Tuning an antibody Fv against an MmcQ-like protein

The target is an MmcQ-like protein from Lactiplantibacillus: MTEKELIQLVLDQTDGELSFPFNRPGQKSTVIFSVIKHRSNHKIIAMVYTQKGQVLIDVKLTPAQNDELRLSAGVEPGYHMNNRYWTTIKVNDTVVSHTELTNIILESARLTR

The starting Fv, numbered sequentially along its heavy (H:) and light (L:) chains, is: VH: EVQLVQSGAEVKKPGASVKVSCKASGYDSTNGAVYWVRQAPGQGLEWIGEISRLLGRTNFNEKFKSRATLTVDTSTSTAYLELSSLRSEDTAVYYCARMTLRMYWGQGTLVTVSS VL: DIQMTQSPSSLSASVGDRVTITCKASQNIGRHLAWFQQKPGKAPKGLIYSAKKLFSGVPSRFSGSGSGTDFTLTISSLQPEDFATYYCQQNYRYPYTFGQGTKVEIK

Co-folded model of the target and the binder:
Amino acid sequence: MTEKELIQLVLDQTDGELSFPFNRPGQKSTVIFSVIKHRSNHKIIAMVYTQKGQVLIDVKLTPAQNDELRLSAGVEPGYHMNNRYWTTIKVNDTVVSHTELTNIILESARLTR
Amino acid sequence: EVQLVQSGAEVKKPGASVKVSCKASGYDSTNGAVYWVRQAPGQGLEWIGEISRLLGRTNFNEKFKSRATLTVDTSTSTAYLELSSLRSEDTAVYYCARMTLRMYWGQGTLVTVSS
Amino acid sequence: DIQMTQSPSSLSASVGDRVTITCKASQNIGRHLAWFQQKPGKAPKGLIYSAKKLFSGVPSRFSGSGSGTDFTLTISSLQPEDFATYYCQQNYRYPYTFGQGTKVEIK
Repeated sequence: MTEKELIQLVLDQTDGELSFPFNRPGQKSTVIFSVIKHRSNHKIIAMVYTQKGQVLIDVKLTPAQNDELRLSAGVEPGYHMNNRYWTTIKVNDTVVSHTELTNIILESARLTR
Repeated sequence: EVQLVQSGAEVKKPGASVKVSCKASGYDSTNGAVYWVRQAPGQGLEWIGEISRLLGRTNFNEKFKSRATLTVDTSTSTAYLELSSLRSEDTAVYYCARMTLRMYWGQGTLVTVSS
Repeated sequence: DIQMTQSPSSLSASVGDRVTITCKASQNIGRHLAWFQQKPGKAPKGLIYSAKKLFSGVPSRFSGSGSGTDFTLTISSLQPEDFATYYCQQNYRYPYTFGQGTKVEIK
């Protein structure tokens, strides 16, 4: 799964819109963060980026959901986000299936409404 | 350390139902996905379905959807597979499994369906 | 449904041999492929997830490669405890289908 395919998956499954709030002029970042927010309330559903050759997605879940999901290989406390609520999934290097990833994206969208 | 312990072997007649239990012991909970696989004698593995209380979803192989029920009792950390309208071709070993950092499988439950 | 086809169906090998098993998916599954080992009368054991990642506790003589439709499990130096049946499984899309298995026998 490429970064572009992952962004499209999030956009297809949610009412999200894409933005790049962390890649503004004058900032020296080597990572481009694709931020998908609800159109209605502008809360972040997911953040998609590539770092060290890994395609990554950050999603918001409850602390209890995060504790359970992080037992899975390739699922870690959120990078760059409050890791009590945010979890990073290494989408090409995880036991999380493509279908389960889709369900996790939908849950993040539900929790951020 | 997590272990999955399944209920004992069963002998059933065609048309009956069977309910196989899968109890998680140790720290690991059943809020994550539990999936079920079967293996007929001398045959390969066949995925039946999965249940995830974390995401509130149950998903089935369409072959079993009309006859299979997956449930979880979180108070006892036990997952269940119920298969109804049994036929002789349902004779198999039934396994529960969890996909975490370590892959966990139950020991298997032999279900024999004979007249 | 995504069909998974393993090759060969069986093979005979000696201790110390390099063993290669292939698995082909009927459609692109990315890296959503796992490998399992099963001995007679035992539950399957996880070897590889995400095509190339070892589960915890799996010996380094096991390796996996591939993406898309073509995948390979390799045992670099076969050991006596490796005589078993090996299955691939896709976890890209329901139902999570298995290959038909490859039996590795001593000879």

All structures here are modeled, so every effect on binding is a prediction rather than a measurement.

The first mutant is H:p.Leu54Pro/L:p.Ser50Tyr. H:Leu54 rests on the target's Gln65, while L:Ser50 hydrogen-bonds to the Asn92 backbone and touches Asp93 (target residues carry no prefix). The calculation disfavors the pair, so the starting Fv remains the working design. No reliable pose emerges, leaving no contacts to explain the result.

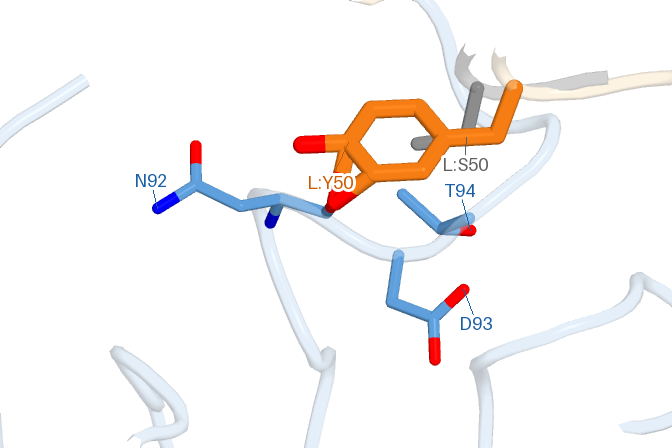
L:p.Ser50Tyr near Asn92, Asp93 and Thr94, with the old side chain gray, the new one orange and target residues blue. These views use one predicted model apiece and draw its polar contacts as dashes; some don't hold up in repeat predictions, and the text doesn't count them.

In H:p.Leu55Phe/H:p.Thr100Leu, the original leucine lies against Ile104, and the threonine only grazes Leu71, Ser72, Ala73 and Val95. By the model, this mutant is far more likely to bind, and it becomes the working design. H:Phe55 reaches both Ile104 and Glu107, while H:Leu100 and H:Tyr27 settle against Leu71. Fuller coverage of two hydrophobic spots probably helps, though neither mutation can be credited alone.

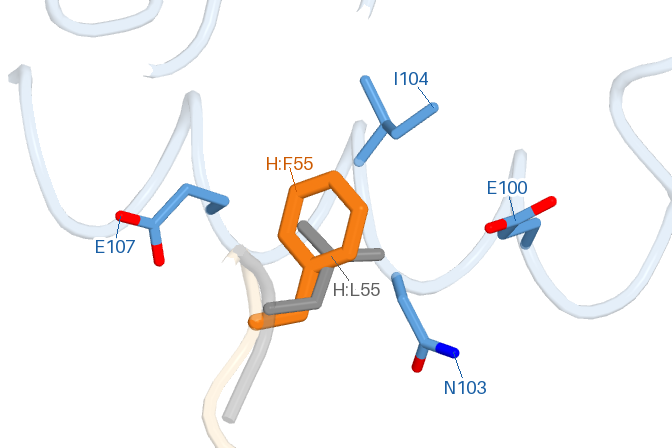
H:p.Leu55Phe beside the target's Asn103, Ile104 and Glu107.

H:p.Met99Asp replaces a methionine in the third heavy-chain binding loop that leans on Val95. It is strongly disfavored by the calculation and dropped. The model finds no dependable pose, but a short, charged side chain is plausibly a poor partner for a nonpolar valine.

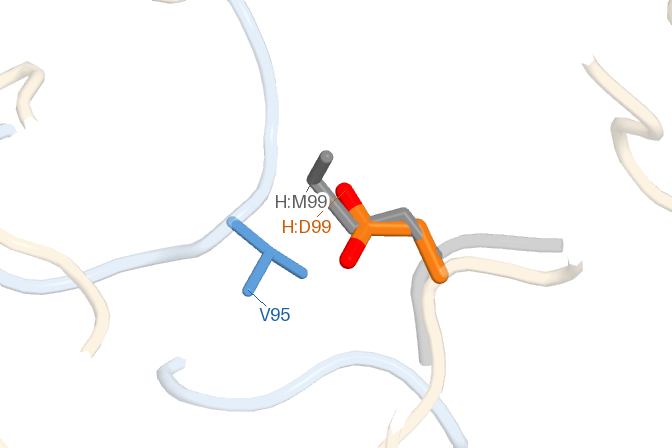
H:p.Met99Asp beside the target's Val95.

In the same loop, H:p.Leu101Ala trims a residue that touches Ala73 and shares a backbone-to-backbone hydrogen bond with Leu71. The calculation favors it, and it is kept. Alanine gives up Ala73 but holds the backbone bond, while L:Asn91 gains a bond to the Val95 backbone and L:Arg31 meets Asn92. The smaller residue may let the light chain seat a little differently.

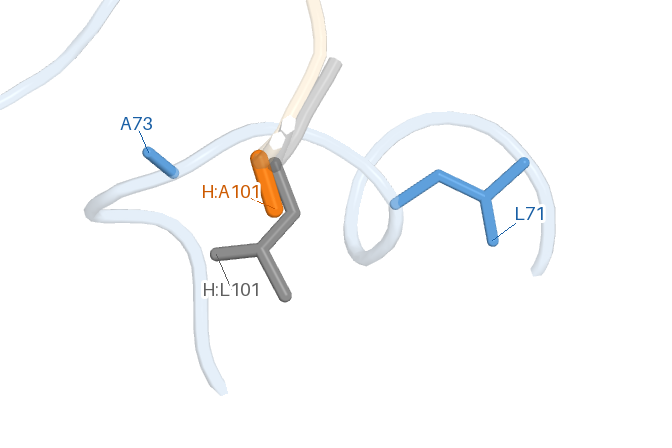
H:p.Leu101Ala with the target's Leu71 and Ala73.

H:p.Arg57Thr/L:p.Arg31Asn removes two arginines: H:Arg57 hydrogen-bonds to Asn103, and L:Arg31 touches Asn92 and forms a salt bridge with Asp93. Binding becomes less likely by the model, so both stay. H:Thr57 scarcely reaches Asn103, and L:Asn31 bonds to the Asn92 backbone but loses the salt bridge. Shorter side chains apparently surrender more than they gain.

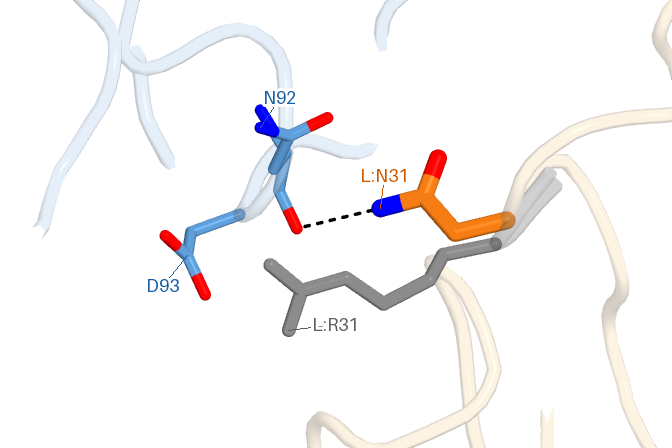
L:p.Arg31Asn with the target's Asn92 and Asp93.

Next comes H:p.Leu54Lys/H:p.Ala101Met. H:Leu54 now lies across Gln65, Glu68 and Leu69, and H:Ala101 makes just its backbone bond to Leu71. The calculation strongly disfavors this mutant, and it is set aside. H:Met101 keeps that bond and adds Ala73, but H:Lys54 touches only Ala64. Lost packing along that stretch of helix is a likely cause, although the mutations are not separated.

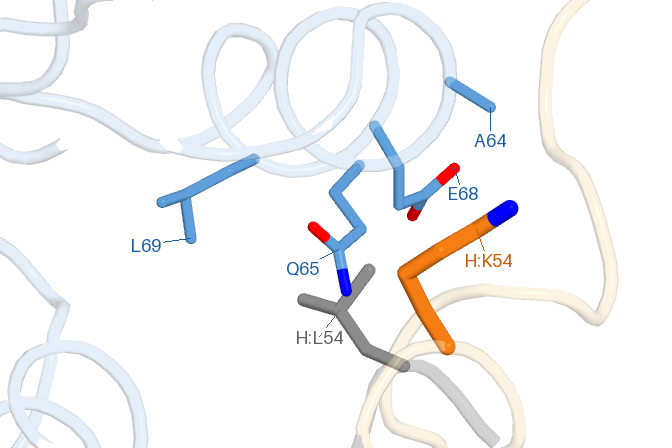
H:p.Leu54Lys near the target's Ala64, Gln65, Glu68 and Leu69.

H:p.Leu100Val/L:p.Arg31Leu changes the leucine resting on Leu71 and the arginine engaging Asn92 and Asp93. The model rates it less likely to bind, and the working design stands. H:Val100 still meets Leu71 and L:Leu31 still meets Asn92, but the arginine's salt bridge and the bond from L:Asn91 to Val95 disappear. Those polar losses, or valine's shorter reach, could be responsible.

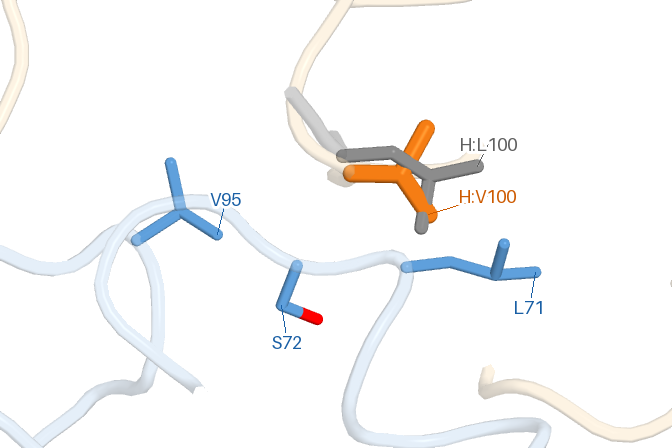
H:p.Leu100Val among the target's Leu71, Ser72 and Val95.

H:p.Leu54Asn puts a polar residue of similar size where leucine covers Gln65, Glu68 and Leu69. Disfavored by the calculation, it is not kept. H:Asn54 retains Gln65 and Glu68 and adds a backbone hydrogen bond to Gln65, yet loses Leu69. The new bond seemingly cannot replace leucine's nonpolar packing.

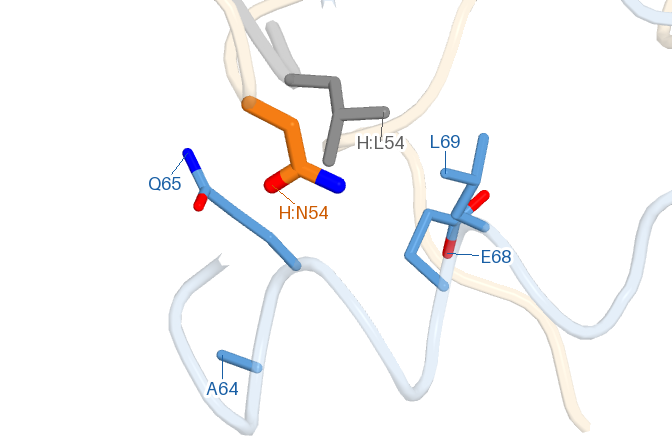
H:p.Leu54Asn against the target's Gln65, Glu68 and Leu69.

In L:p.His32Phe/L:p.Arg93Asn, the histidine sits against Ser97 and His98, and the arginine merely brushes Thr99. This pair is more likely to bind, by the model, and carries forward. Both replacements keep the same partners, and L:Tyr96 gains a hydrogen bond to Thr99. Phenylalanine may fit more snugly, but such similar contacts explain little.

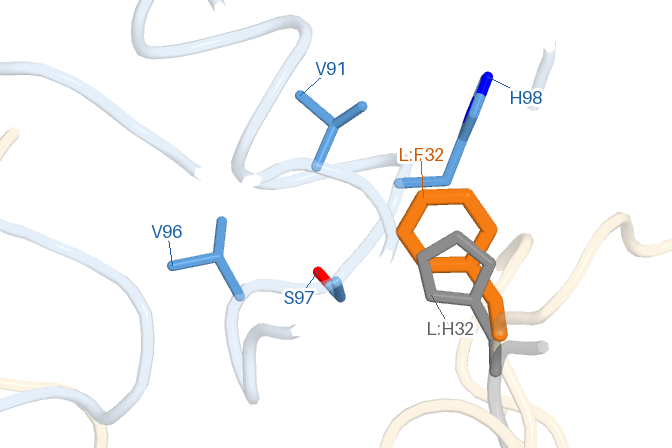
L:p.His32Phe near the target's Val91, Val96, Ser97 and His98.

H:p.Gly32Arg/H:p.Ser52Val/L:p.Ser50Pro alters a glycine whose backbone bonds to Glu68, a heavy-chain serine grazing Glu100, and a light-chain serine bonded to the Asn92 and Asp93 backbones. The model makes binding far less likely, and all three are discarded. H:Arg32 gains contacts, including a salt bridge to Glu100, but H:Val52 has no steady partner and L:Pro50 loses the serine's bonds. The H:Arg98 salt bridge to Glu68 also goes, as does the hold of H:Leu100 and H:Ala101 on Leu71. The bulky arginine may displace that loop.

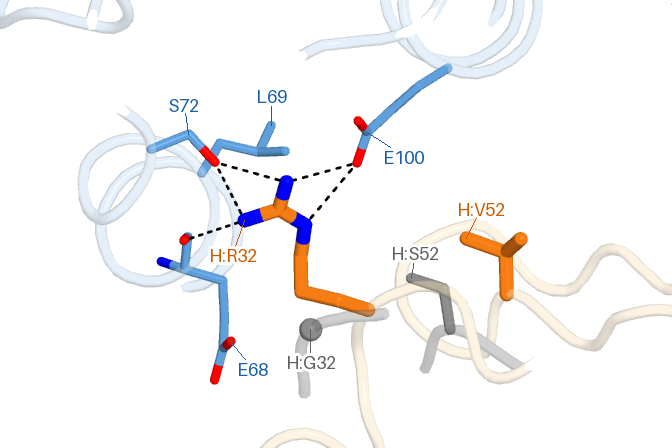
H:p.Gly32Arg/H:p.Ser52Val with the target's Glu68, Leu69, Ser72 and Glu100.

H:p.Ala101Met/L:p.Arg31Gln revisits the alanine bonded to Leu71 and the arginine that contacts Asn92 and Asp93. The calculation is essentially indifferent, so the working design stays. H:Met101 keeps the backbone bond and adds Ser72 and Ala73, while L:Gln31 only rests on Asn92. Gains and losses may cancel, or neither may matter much.

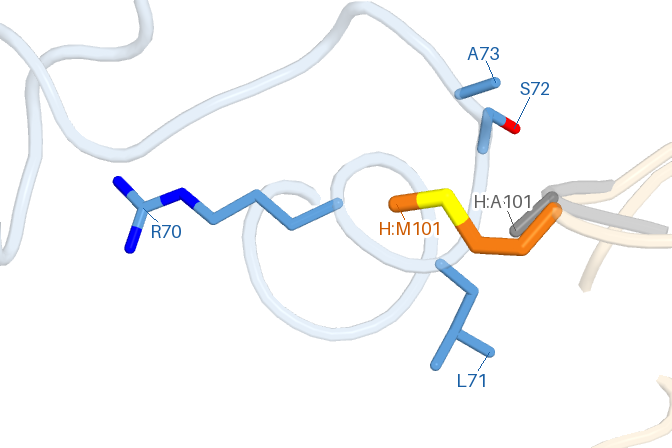
H:p.Ala101Met alongside the target's Leu71, Ser72 and Ala73.

L:p.Phe32Arg exchanges the ring lying on Ser97 and His98 for a flexible, charged side chain. It is disfavored by the calculation, and phenylalanine remains. L:Arg32 keeps both partners and bonds to the Val91 and Val96 backbones, but H:Ser29 and H:Asn31 lose Glu68. The new bonds may not repay the cost of partly burying a charge.

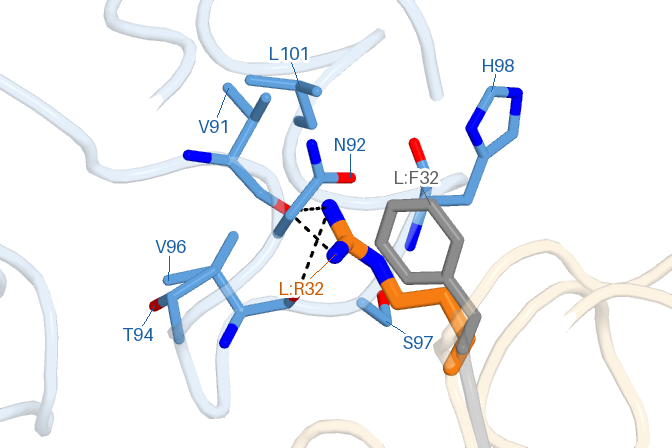
L:p.Phe32Arg among the target's Val91, Val96, Ser97 and His98.

In H:p.Ala33Leu/L:p.Gly30Tyr/L:p.Tyr96His, the alanine has no stable contact, the glycine skims Met1, and the tyrosine hydrogen-bonds to Ser97 and Thr99. The calculation favors the trio, which joins the working design. H:Leu33 grazes Glu100, L:Tyr30 covers Met1 and Glu5, and L:His96 bonds to and rests on Thr99. H:Leu54 and H:Phe55 extend to Ala64 and Leu61, respectively. The wider footprint may outweigh the losses, which again include the Glu68 contacts of H:Ser29 and H:Asn31.

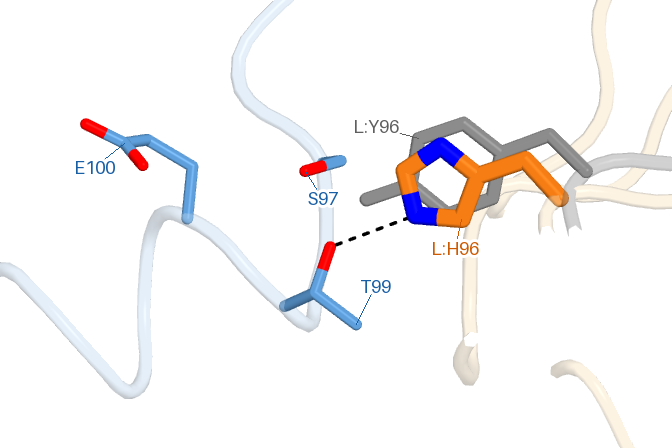
L:p.Tyr96His with the target's Ser97, Thr99 and Glu100.

H:p.Met99His/L:p.His96Tyr replaces the methionine on Val95 and reverts the histidine on Thr99. By the model, the mutant is less likely to bind, so it is left behind. H:His99 still touches Val95 and L:Tyr96 recovers Ser97, but L:Tyr94 loses a hydrogen bond to Asn103. That loss could matter, as could a more polar neighbor for Val95.

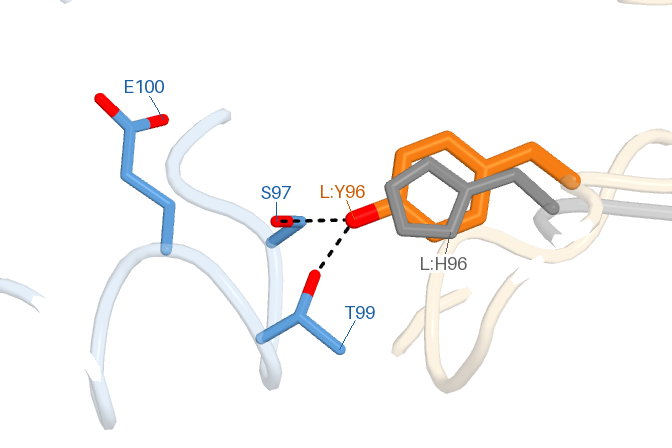
L:p.His96Tyr with the target's Ser97, Thr99 and Glu100.

H:p.Ser52Arg/L:p.Phe32Asn changes a serine with no lasting contact and the ring against Ser97 and His98. The calculation disfavors the pair, and neither is adopted. H:Arg52 forms a salt bridge with Glu100, while L:Asn32 trades packing for a bond to the His98 backbone. H:Ala101 also loses its bond to Leu71, and the added charge pair apparently cannot compensate.

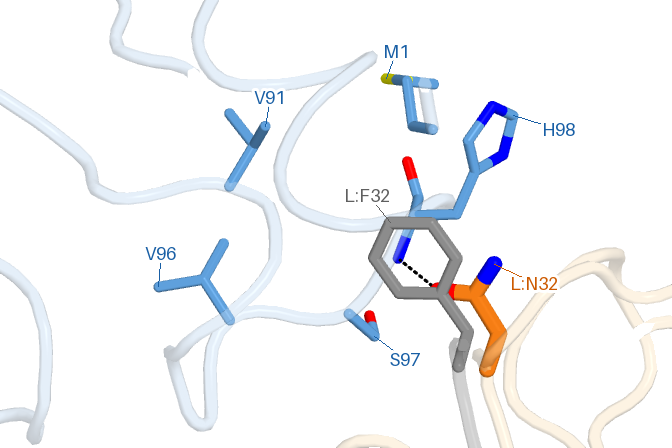
L:p.Phe32Asn near the target's Met1, Ser97 and His98.

H:p.Leu54His/H:p.Ala101Thr/L:p.Asn91Thr alters the leucine on Ala64, Gln65 and Glu68, the alanine bonded to Leu71, and an asparagine that touches Ser97 and bonds to His98. Predicted binding is about unchanged, and the working design is retained. H:His54 loses Ala64 and H:Thr101 adds Ala73. All three positions keep their backbone hydrogen bonds, which may explain the tolerance.

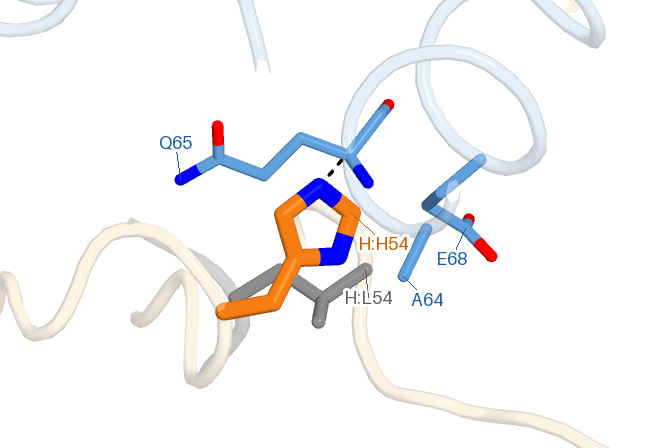
H:p.Leu54His against the target's Ala64, Gln65 and Glu68.

In H:p.Ser29Arg/L:p.Phe32Trp, the serine hardly reaches Glu68, and the phenylalanine covers Ser97 and His98. The calculation shows no real preference, so neither mutation is kept. H:Arg29 finds no steady partner. L:Trp32 preserves the ring's contacts, adding Met1 and a bond to the Val96 backbone, while L:His96 loses its packing against Thr99. A larger ring seems to fit without clear benefit.

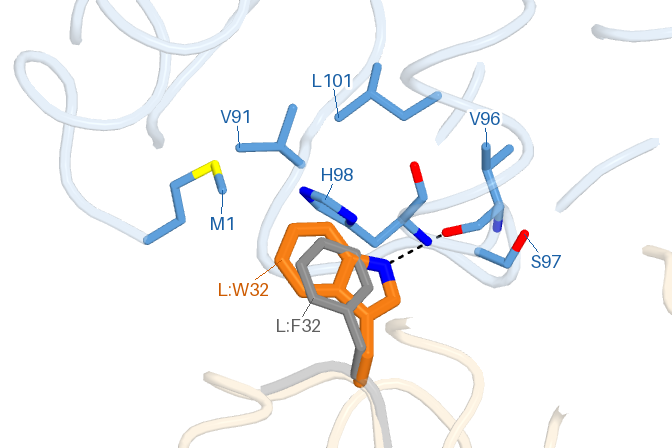
L:p.Phe32Trp among the target's Met1, Val96, Ser97 and His98.

The best design overall combines H:p.Ala33Leu/H:p.Leu55Phe/H:p.Thr100Leu/H:p.Leu101Ala with L:p.Gly30Tyr/L:p.His32Phe/L:p.Arg93Asn/L:p.Tyr96His. The calculation strongly favors it over the start, and its interface is modeled with confidence.

Its sequence is: VH: EVQLVQSGAEVKKPGASVKVSCKASGYDSTNGLVYWVRQAPGQGLEWIGEISRLFGRTNFNEKFKSRATLTVDTSTSTAYLELSSLRSEDTAVYYCARMLARMYWGQGTLVTVSS VL: DIQMTQSPSSLSASVGDRVTITCKASQNIYRFLAWFQQKPGKAPKGLIYSAKKLFSGVPSRFSGSGSGTDFTLTISSLQPEDFATYYCQQNYNYPHTFGQGTKVEIK

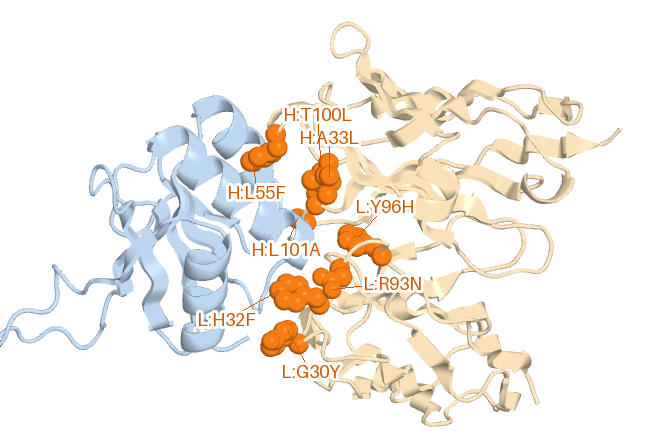
The final complex, with the target pale blue, the binder pale orange and side chains that differ from the start as orange spheres.

Against this target, the predictions favor nonpolar side chains on the heavy chain: phenylalanine at H:55 over Leu61 and Ile104, leucine at H:100 on Leu71, methionine at H:99 on Val95, and leucine at H:54 along Gln65 and Glu68, where histidine also appears tolerable. On the light chain they favor an aromatic ring at L:32 against Ser97 and His98, with L:Tyr30 reaching Met1 and Glu5 and L:His96 on Thr99. Most of these preferences come from combined mutations, so individual credit is uncertain.

The favored designs also preserve polar links from H:Arg98 to Glu68, H:Arg57 to Asn103, L:Ser50 to Asn92, L:Lys53 to Asp93, and the H:101 backbone to Leu71. Alanine is preferred to leucine at H:101, though methionine and threonine can be tolerated in combination. The predictions argue against aspartate at H:99, asparagine at H:54 and arginine at L:32, and more tentatively against proline or lysine at H:54 and replacing H:Gly32 or L:Ser50. An extra hydrogen bond or salt bridge tends not to improve predicted binding when it costs existing packing or backbone contacts.